Q: The target is a PqiC family protein from Pseudomonas: MRTSLVALFTSLVLLAGCRSAPVHYHTLTPLLSGPARTVQPTGNLLIERVTVPAQVDRTQIVVRQGVHGLAILETDWWGASLADELQGALVDQLNRHPAPASKTSLRVDVQRFDLVPGRYALLDVKWRLRTKRLTDSATTELNCQGIMQSPAGESVDDLVTAQQANVQAIAAMISEFTQASCKLPYGN

The starting minibinder is: GSKVPIANGSKMELIVQTNGDPEVVIEFLKSLLRFVKRFAKDNDSDSEIKARVIHISKIRAKFKFDSVDTDDLIDKIEESIKKLQ

The two are predicted to dock like this:
């Protein structure tokens, strides 16, 4: 009777412990933003796609560990797919500026997305802008690659904050370049 | 311009490949110049931006430059605009 009660109690305790691990969700969208309501920029700007590297294309946040290691964090997750998080953060920033007068498409292909605890967050992004000129229907193409590196503390919150800053800097640059495309000499 | 919300000690490296008519390239370079000047104004001396800019023309004429720091980048952008005008 005592042995059976101890075995039953031990089994119940193990089951309860396995179910109670909390998950913390993180987003790349700044705190004061209107999340999730807009998946595309307003006006003449269209995001054709956002891609991320396979190594980080998962729900769990991935951090660098040691010289060659990756740690997949079991209890720290993105709020959506990483590509969707990036697209939402880009849309938020791009909507802070006037839309281009000419139809403009944007592709964003992330080459590196590195979170290095106690050192930095790194964002390596290729983007392509295609703008259709009003006067002759010619397409202007701009191909860019930017590598942003921001210092970061040890915590996941510090890493996400640093990567938010990297995304904002890239988005600010994209916004400047879309406005330059609108000033075509023939189209007025 | 727009503000660049970058933490102190941030580093940016750019590779920019552009095409089109000289007038389009000039407007792009002016836009890049505005961004780089804002970055330099908004960040401390530990923050840095450098770039490689490549103009690929349908005609044979090409230019490109590499910069070593933010001030060098500003100078090279301004020189490139002058050459294209």
């Amino acid at each position: 009777m005592r042995t059976s009660l101890v075995a039953l109690f031990t089994s119940l305790v193990l089951l309860a412990g396995c179910r109670s691990a909390p998950v913390h969700y993180h987003t790349l969208t700044p705190l004061l933003s209107g999340p999730a309501r807009t998946v595309q920029p307003t006006g003449n700007l269209l995001i054709e796609r956002v891609t991320v590297p396979a190594q980080v294309d998962r729900t769990q946040i991935v951090v660098r560990q040691g010289v060659h290691g990756l740690a997949i964090l079991e209890t720290d997750w993105w709020g959506a797919s990483l590509a969707d998080e990036l697209q939402g953060a880009l849309v938020d920033q791009l909507n802070r500026h006037p839309a281009p007068a000419s139809k403009t498409s944007l592709r964003v292909d992330v080459q590196r997305f590195d979170l290095v605890p106690g050192r930095y967050a790194l964002l390596d992004v290729k983007w392509r802008l295609r703008t259709k000129r009003l006067t002759d229907s010619a397409t202007t193409e701009l191909n860019c690659q930017g590598i942003m590196q921001s210092p970061a503390g040890e915590s996941v919150d510090d890493l996400v904050t640093a990567q938010q800053a990297n995304v904002q800097a890239i988005a600010a640059m994209i916004s400047e370049f879309t406005q330059a495309s609108c000033k075509l000499p023939y189209g007025n | 311009g727009s503000k660049v919300p970058i933490a102190n000690g941030s580093k940016m490296e750019l590779i920019v490949q552009t095409n089109g008519d000289p007038e389009v390239v000039i407007e792009f370079l002016k836009s890049l110049l505005r961004f780089v000047k804002r970055f330099a104004k908004d960040n401390d001396s530990d923050s840095e931006i450098k770039a490689r800019v490549i103009h690929i023309s349908k005609i044979r004429a090409k230019f490109k430059f590499d910069s070593v720091d933010t001030d060098d980048l500003i100078d090279k952008i301004e020189e490139s605009i002058k050459k294209l005008q």

A: All structures and binding effects here are computed predictions, not experimental measurements.

Q: On the binder's first strand, M12 rests against target M148 and M173, and L14 against M173. On its first helix, F28 meets target L142 and F177. Does M12→N + L14→K + F28→P reduce affinity?

A: Yes, predicted affinity falls sharply, and no reliable bound arrangement emerges. Polar side chains probably suit this greasy patch poorly, and proline can break a helix, though the swaps cannot be judged separately. The starting design remains the reference, meaning the best so far.

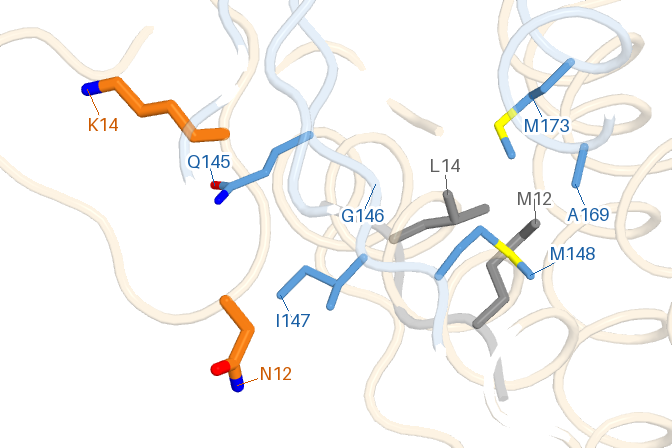
L14→K and M12→N are overlaid on the earlier pose near target M148 and M173, with old side chains gray, new ones orange and target residues blue. In every panel, a dashed line is a polar contact in that particular model; the description keeps to bonds found in a majority of the models.

Q: Binder K11, on the strand, forms a backbone hydrogen bond with target Q149. True or false: K11→F would boost affinity.

A: False; computed affinity goes down. F11 keeps the bond and leans on Q149, while target F177 loses binder L32 and gains L14. These contacts do not clearly explain the drop.

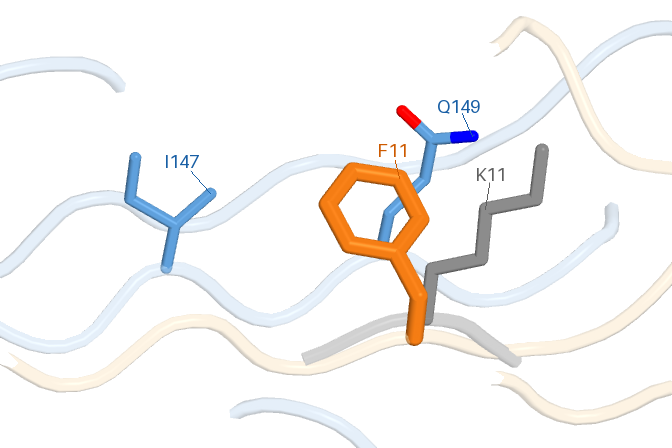
K11→F is shown beside target I147 and Q149.

Q: Binder loop residue K3 has no lasting contact, K11 pairs with target Q149, and helix residue F35 covers target A172 and M173. Would K3→Y + K11→R + F35→E lose grip?

A: Yes, its modelled grip loosens greatly, leaving no dependable pose. A charge at position 35, facing nonpolar side chains, is a plausible cause, but the other swaps may contribute.

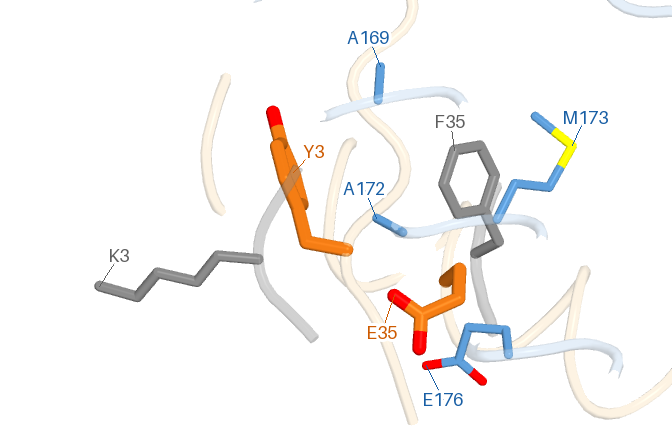
F35→E and K3→Y are overlaid on the earlier pose near target A172, M173 and E176.

Q: In the binder's loops, S10 hydrogen-bonds to target S150 and D21 forms a salt bridge with target R133. On the helix, S31 touches target E176. How does S10→E + D21→E + S31→N compare with the reference?

A: It is predicted to underperform by a wide margin, and its placement becomes uncertain. Each swap enlarges a side chain, which might disturb close polar contacts, but none can be singled out.

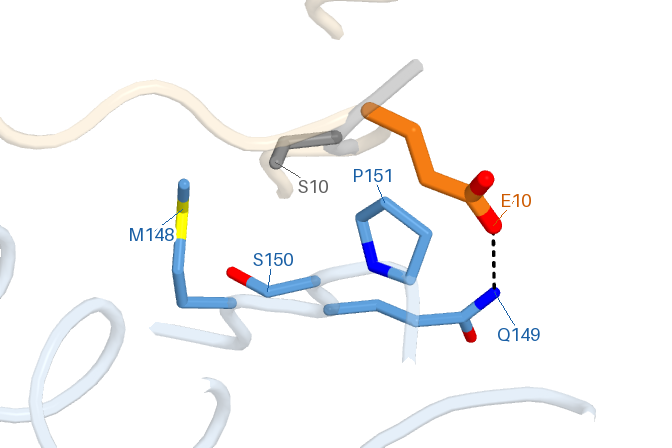
S10→E is shown with target Q149, S150 and P151.

Q: Binder Q17, on the strand, pairs with the backbone of target N143. Could Q17→R weaken the interaction?

A: Unlikely; it is expected to stay similar. R17 makes the same bond, which needs only main-chain atoms, so the side chain may matter little. The swap is not kept.

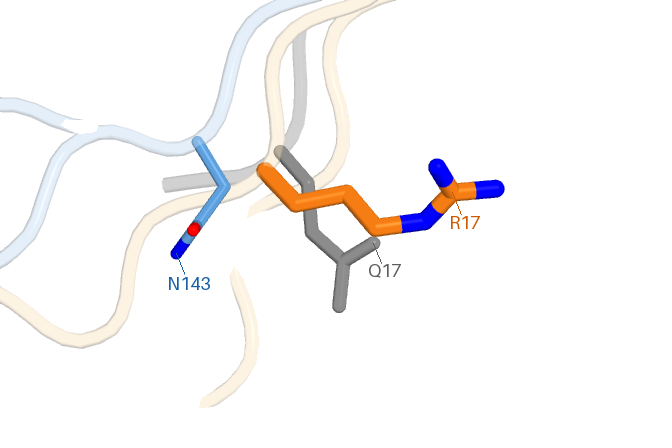
Q17→R is shown next to target N143.

Q: Binder L14 touches target M173, its strand neighbour V16 touches target C144, and F28 meets target L142 and F177. Does L14→W + V16→S + F28→Y reduce affinity?

A: Yes, predicted affinity drops steeply, with no trustworthy pose. Tryptophan may crowd the interface and serine may give up nonpolar packing, but this design says little about any swap alone.

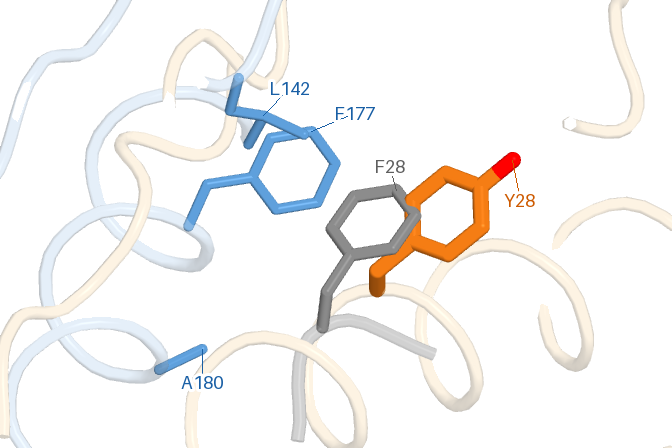
F28→Y is overlaid on the earlier pose near target L142, F177 and A180.

Q: Binder Q17 pairs with target N143, F28 lies against target L142 and F177, and S31 against target E176. True or false: Q17→N + F28→W + S31→N would boost affinity.

A: False; modelled affinity goes down. N17 and W28 preserve the old contacts, while N31 only grazes target E176 and A180. Binder K11, E13 and L14 gain packing, to no net benefit. The bulkier helix face may seat less well.

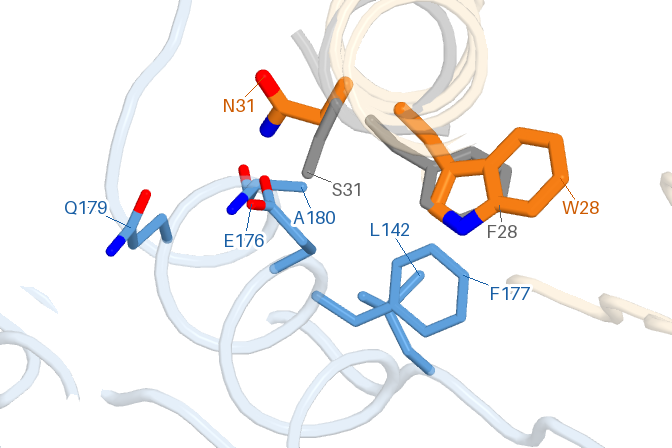
F28→W and S31→N are shown with target L142, E176, F177 and A180.

Q: Binder S2, in a loop, has a backbone hydrogen bond to target E176. Would S2→Q lose grip?

A: No, its predicted grip stays about the same. Q2 lies against target H97 instead, suggesting that the original bond is dispensable or the exchange is even. The reference stands.

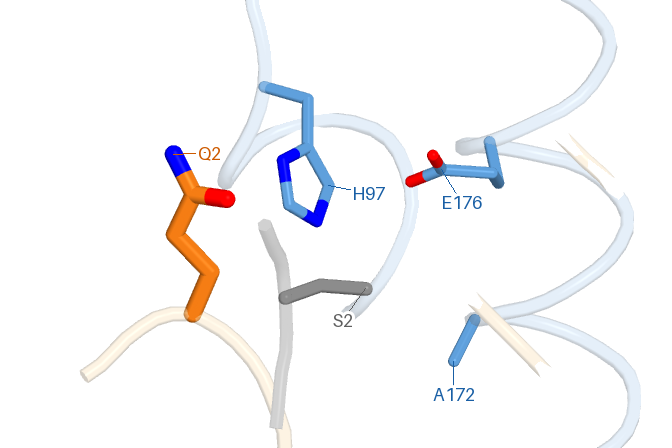
S2→Q is shown with target H97, A172 and E176.

Q: Binder loop residue I6 contacts target M148 and A169, strand residue E13 pairs with target I147, and loop residue N19 just brushes target E141. How does I6→W + E13→K + N19→D compare with the reference?

A: It is expected to roughly match it, so these swaps are dropped. W6 has the same partners, K13 retains the backbone pairing, and D19 hydrogen-bonds to the backbone of E141. Their effects may be small or may cancel.

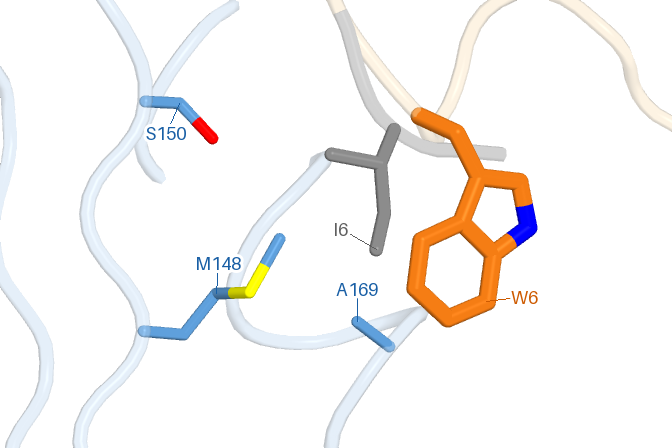
I6→W is shown near target M148, S150 and A169.

Q: Binder I15, on the strand, pairs with the backbone of target Q145. F28 meets target L142 and F177, and F35 covers target A172 and M173. Could I15→R + F28→Y + F35→V weaken the interaction?

A: Unlikely; it is predicted to strengthen it, and this design becomes the reference. R15 keeps the pairing and adds a hydrogen bond to Q145. Y28 retains the ring's partners, reaches target A180 and hydrogen-bonds to target S181. V35 sits against target M173 and E176.

The binder also shifts: its K11, E13 and L14 now pack against target Q149, I147 and F177, respectively, while its I6, S10 and L32 lose their contacts with target A169, S150 and F177. The added hydrogen bonds and altered seating plausibly help, but the credit belongs to the swaps as a group.

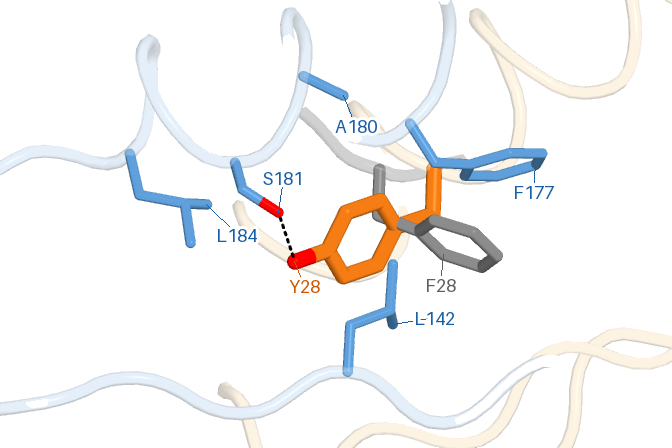
F28→Y is shown among target L142, F177, A180 and S181.

Q: In this reference, binder helix residue F39 rests on target M148. Does F39→M reduce affinity?

A: Yes, computed affinity falls a long way. M39 makes no lasting target contact, and binder S31 loses a hydrogen bond to target E176. New contacts from binder V4 to target A169 and binder E23 to target P185 do not compensate. A flexible chain may brace the helix less well than a broad ring.

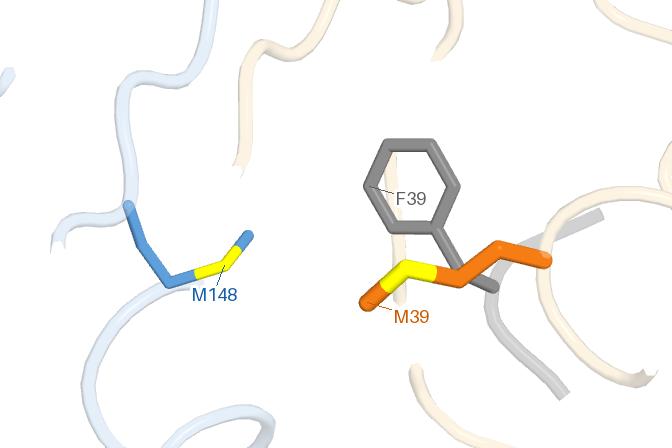
F39→M is shown beside target M148.

Q: Binder I6 now touches target P151. True or false: I6→F would boost affinity.

A: False; predicted affinity stays about level. F6 settles against target M148 and A169, apparently trading one nonpolar site for another. I6 stays.

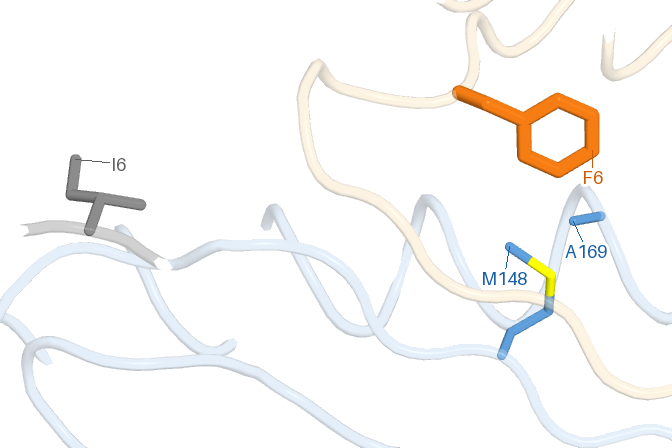
I6→F is shown near target M148 and A169, with the old binder overlaid on the new pose.

Q: Binder A7, in the same loop, only skims target P151. Would A7→T lose grip?

A: No, its modelled grip is essentially unchanged. T7 has no persistent target contact, so this position probably contributes little. The reference stands.

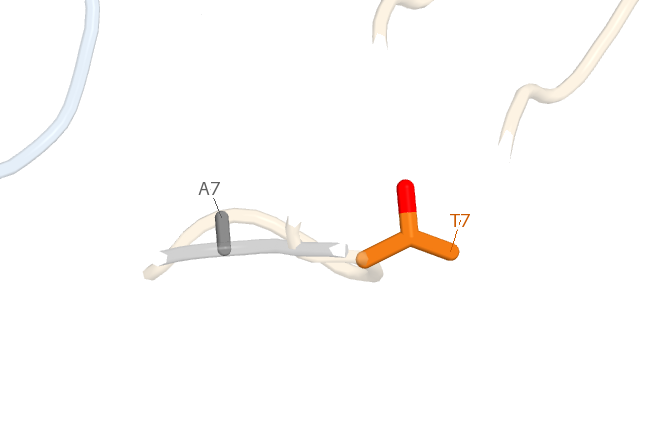
A7→T is shown with the old binder overlaid on the new pose and no target residue near enough to draw.

Q: Back at binder F39, which rests on target M148, how does F39→V compare with the reference?

A: It is predicted to underperform badly. Valine loses steady contact with the target, and the bond from binder S31 to target E176 disappears again, although binder V4 gains target A169 and binder I6 gains M148. With methionine also falling short, being nonpolar seems insufficient here; the ring's size and shape probably matter.

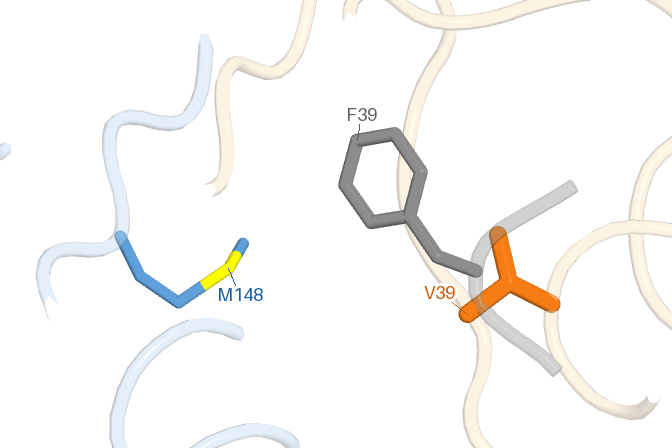
F39→V is shown beside target M148.

Q: Binder E13 both pairs with the backbone of target I147 and packs against that residue. Could E13→A weaken the interaction?

A: Unlikely; it is expected to strengthen it, and the swap is kept. A13 makes the same contacts, so they do not explain the gain. A small uncharged group may be easier to place beside nonpolar I147, which would be consistent with the lack of improvement in the design carrying K13.

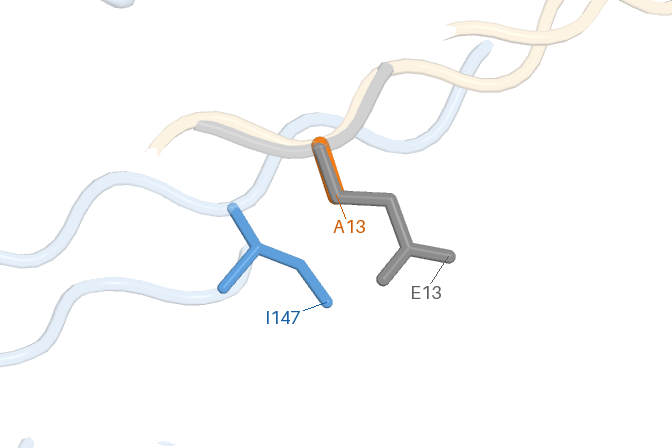
E13→A is shown next to target I147.

Q: Which design is best overall?

A: The one carrying E13→A + I15→R + F28→Y + F35→V. It is predicted to bind far better than the start, with a confidently modelled interface: GSKVPIANGSKMALRVQTNGDPEVVIEYLKSLLRVVKRFAKDNDSDSEIKARVIHISKIRAKFKFDSVDTDDLIDKIEESIKKLQ

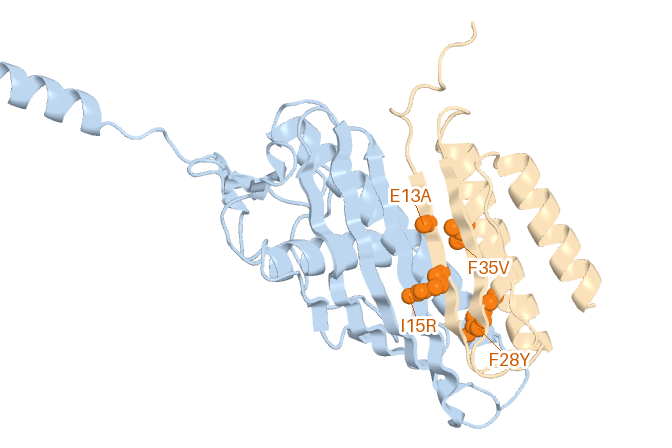
The final complex shows the target in pale blue and the binder in pale orange, with side chains changed from the start as orange spheres.

Q: What does this target want from a binder?

A: The predictions favor a strand whose positions 11, 13, 15 and 17 pair with the backbone of target Q149, I147, Q145 and N143. Alanine is preferred over glutamate at 13, and arginine is accommodated at 15 despite the like charge of nearby target K126. Between them, nonpolar M12, L14 and V16 cover a patch that includes target C144, M148, M173 and F177.

On the binder's helix, the clearest preference is for aromatic F39 against target M148. Y28, reaching target F177 and S181, and small nonpolar V35 are favored in combination with R15. Binder S31 and R34 meet target E176 with a hydrogen bond and a salt bridge.

The predictions argue against methionine or valine at 39 and phenylalanine at 11. From combined swaps only, they also disfavor polar replacements at 12, 14, 16 and 35, proline at 28, tryptophan at 14 or 28, and asparagine at 31. The swaps at loop positions 2, 6 and 7 make little predicted difference.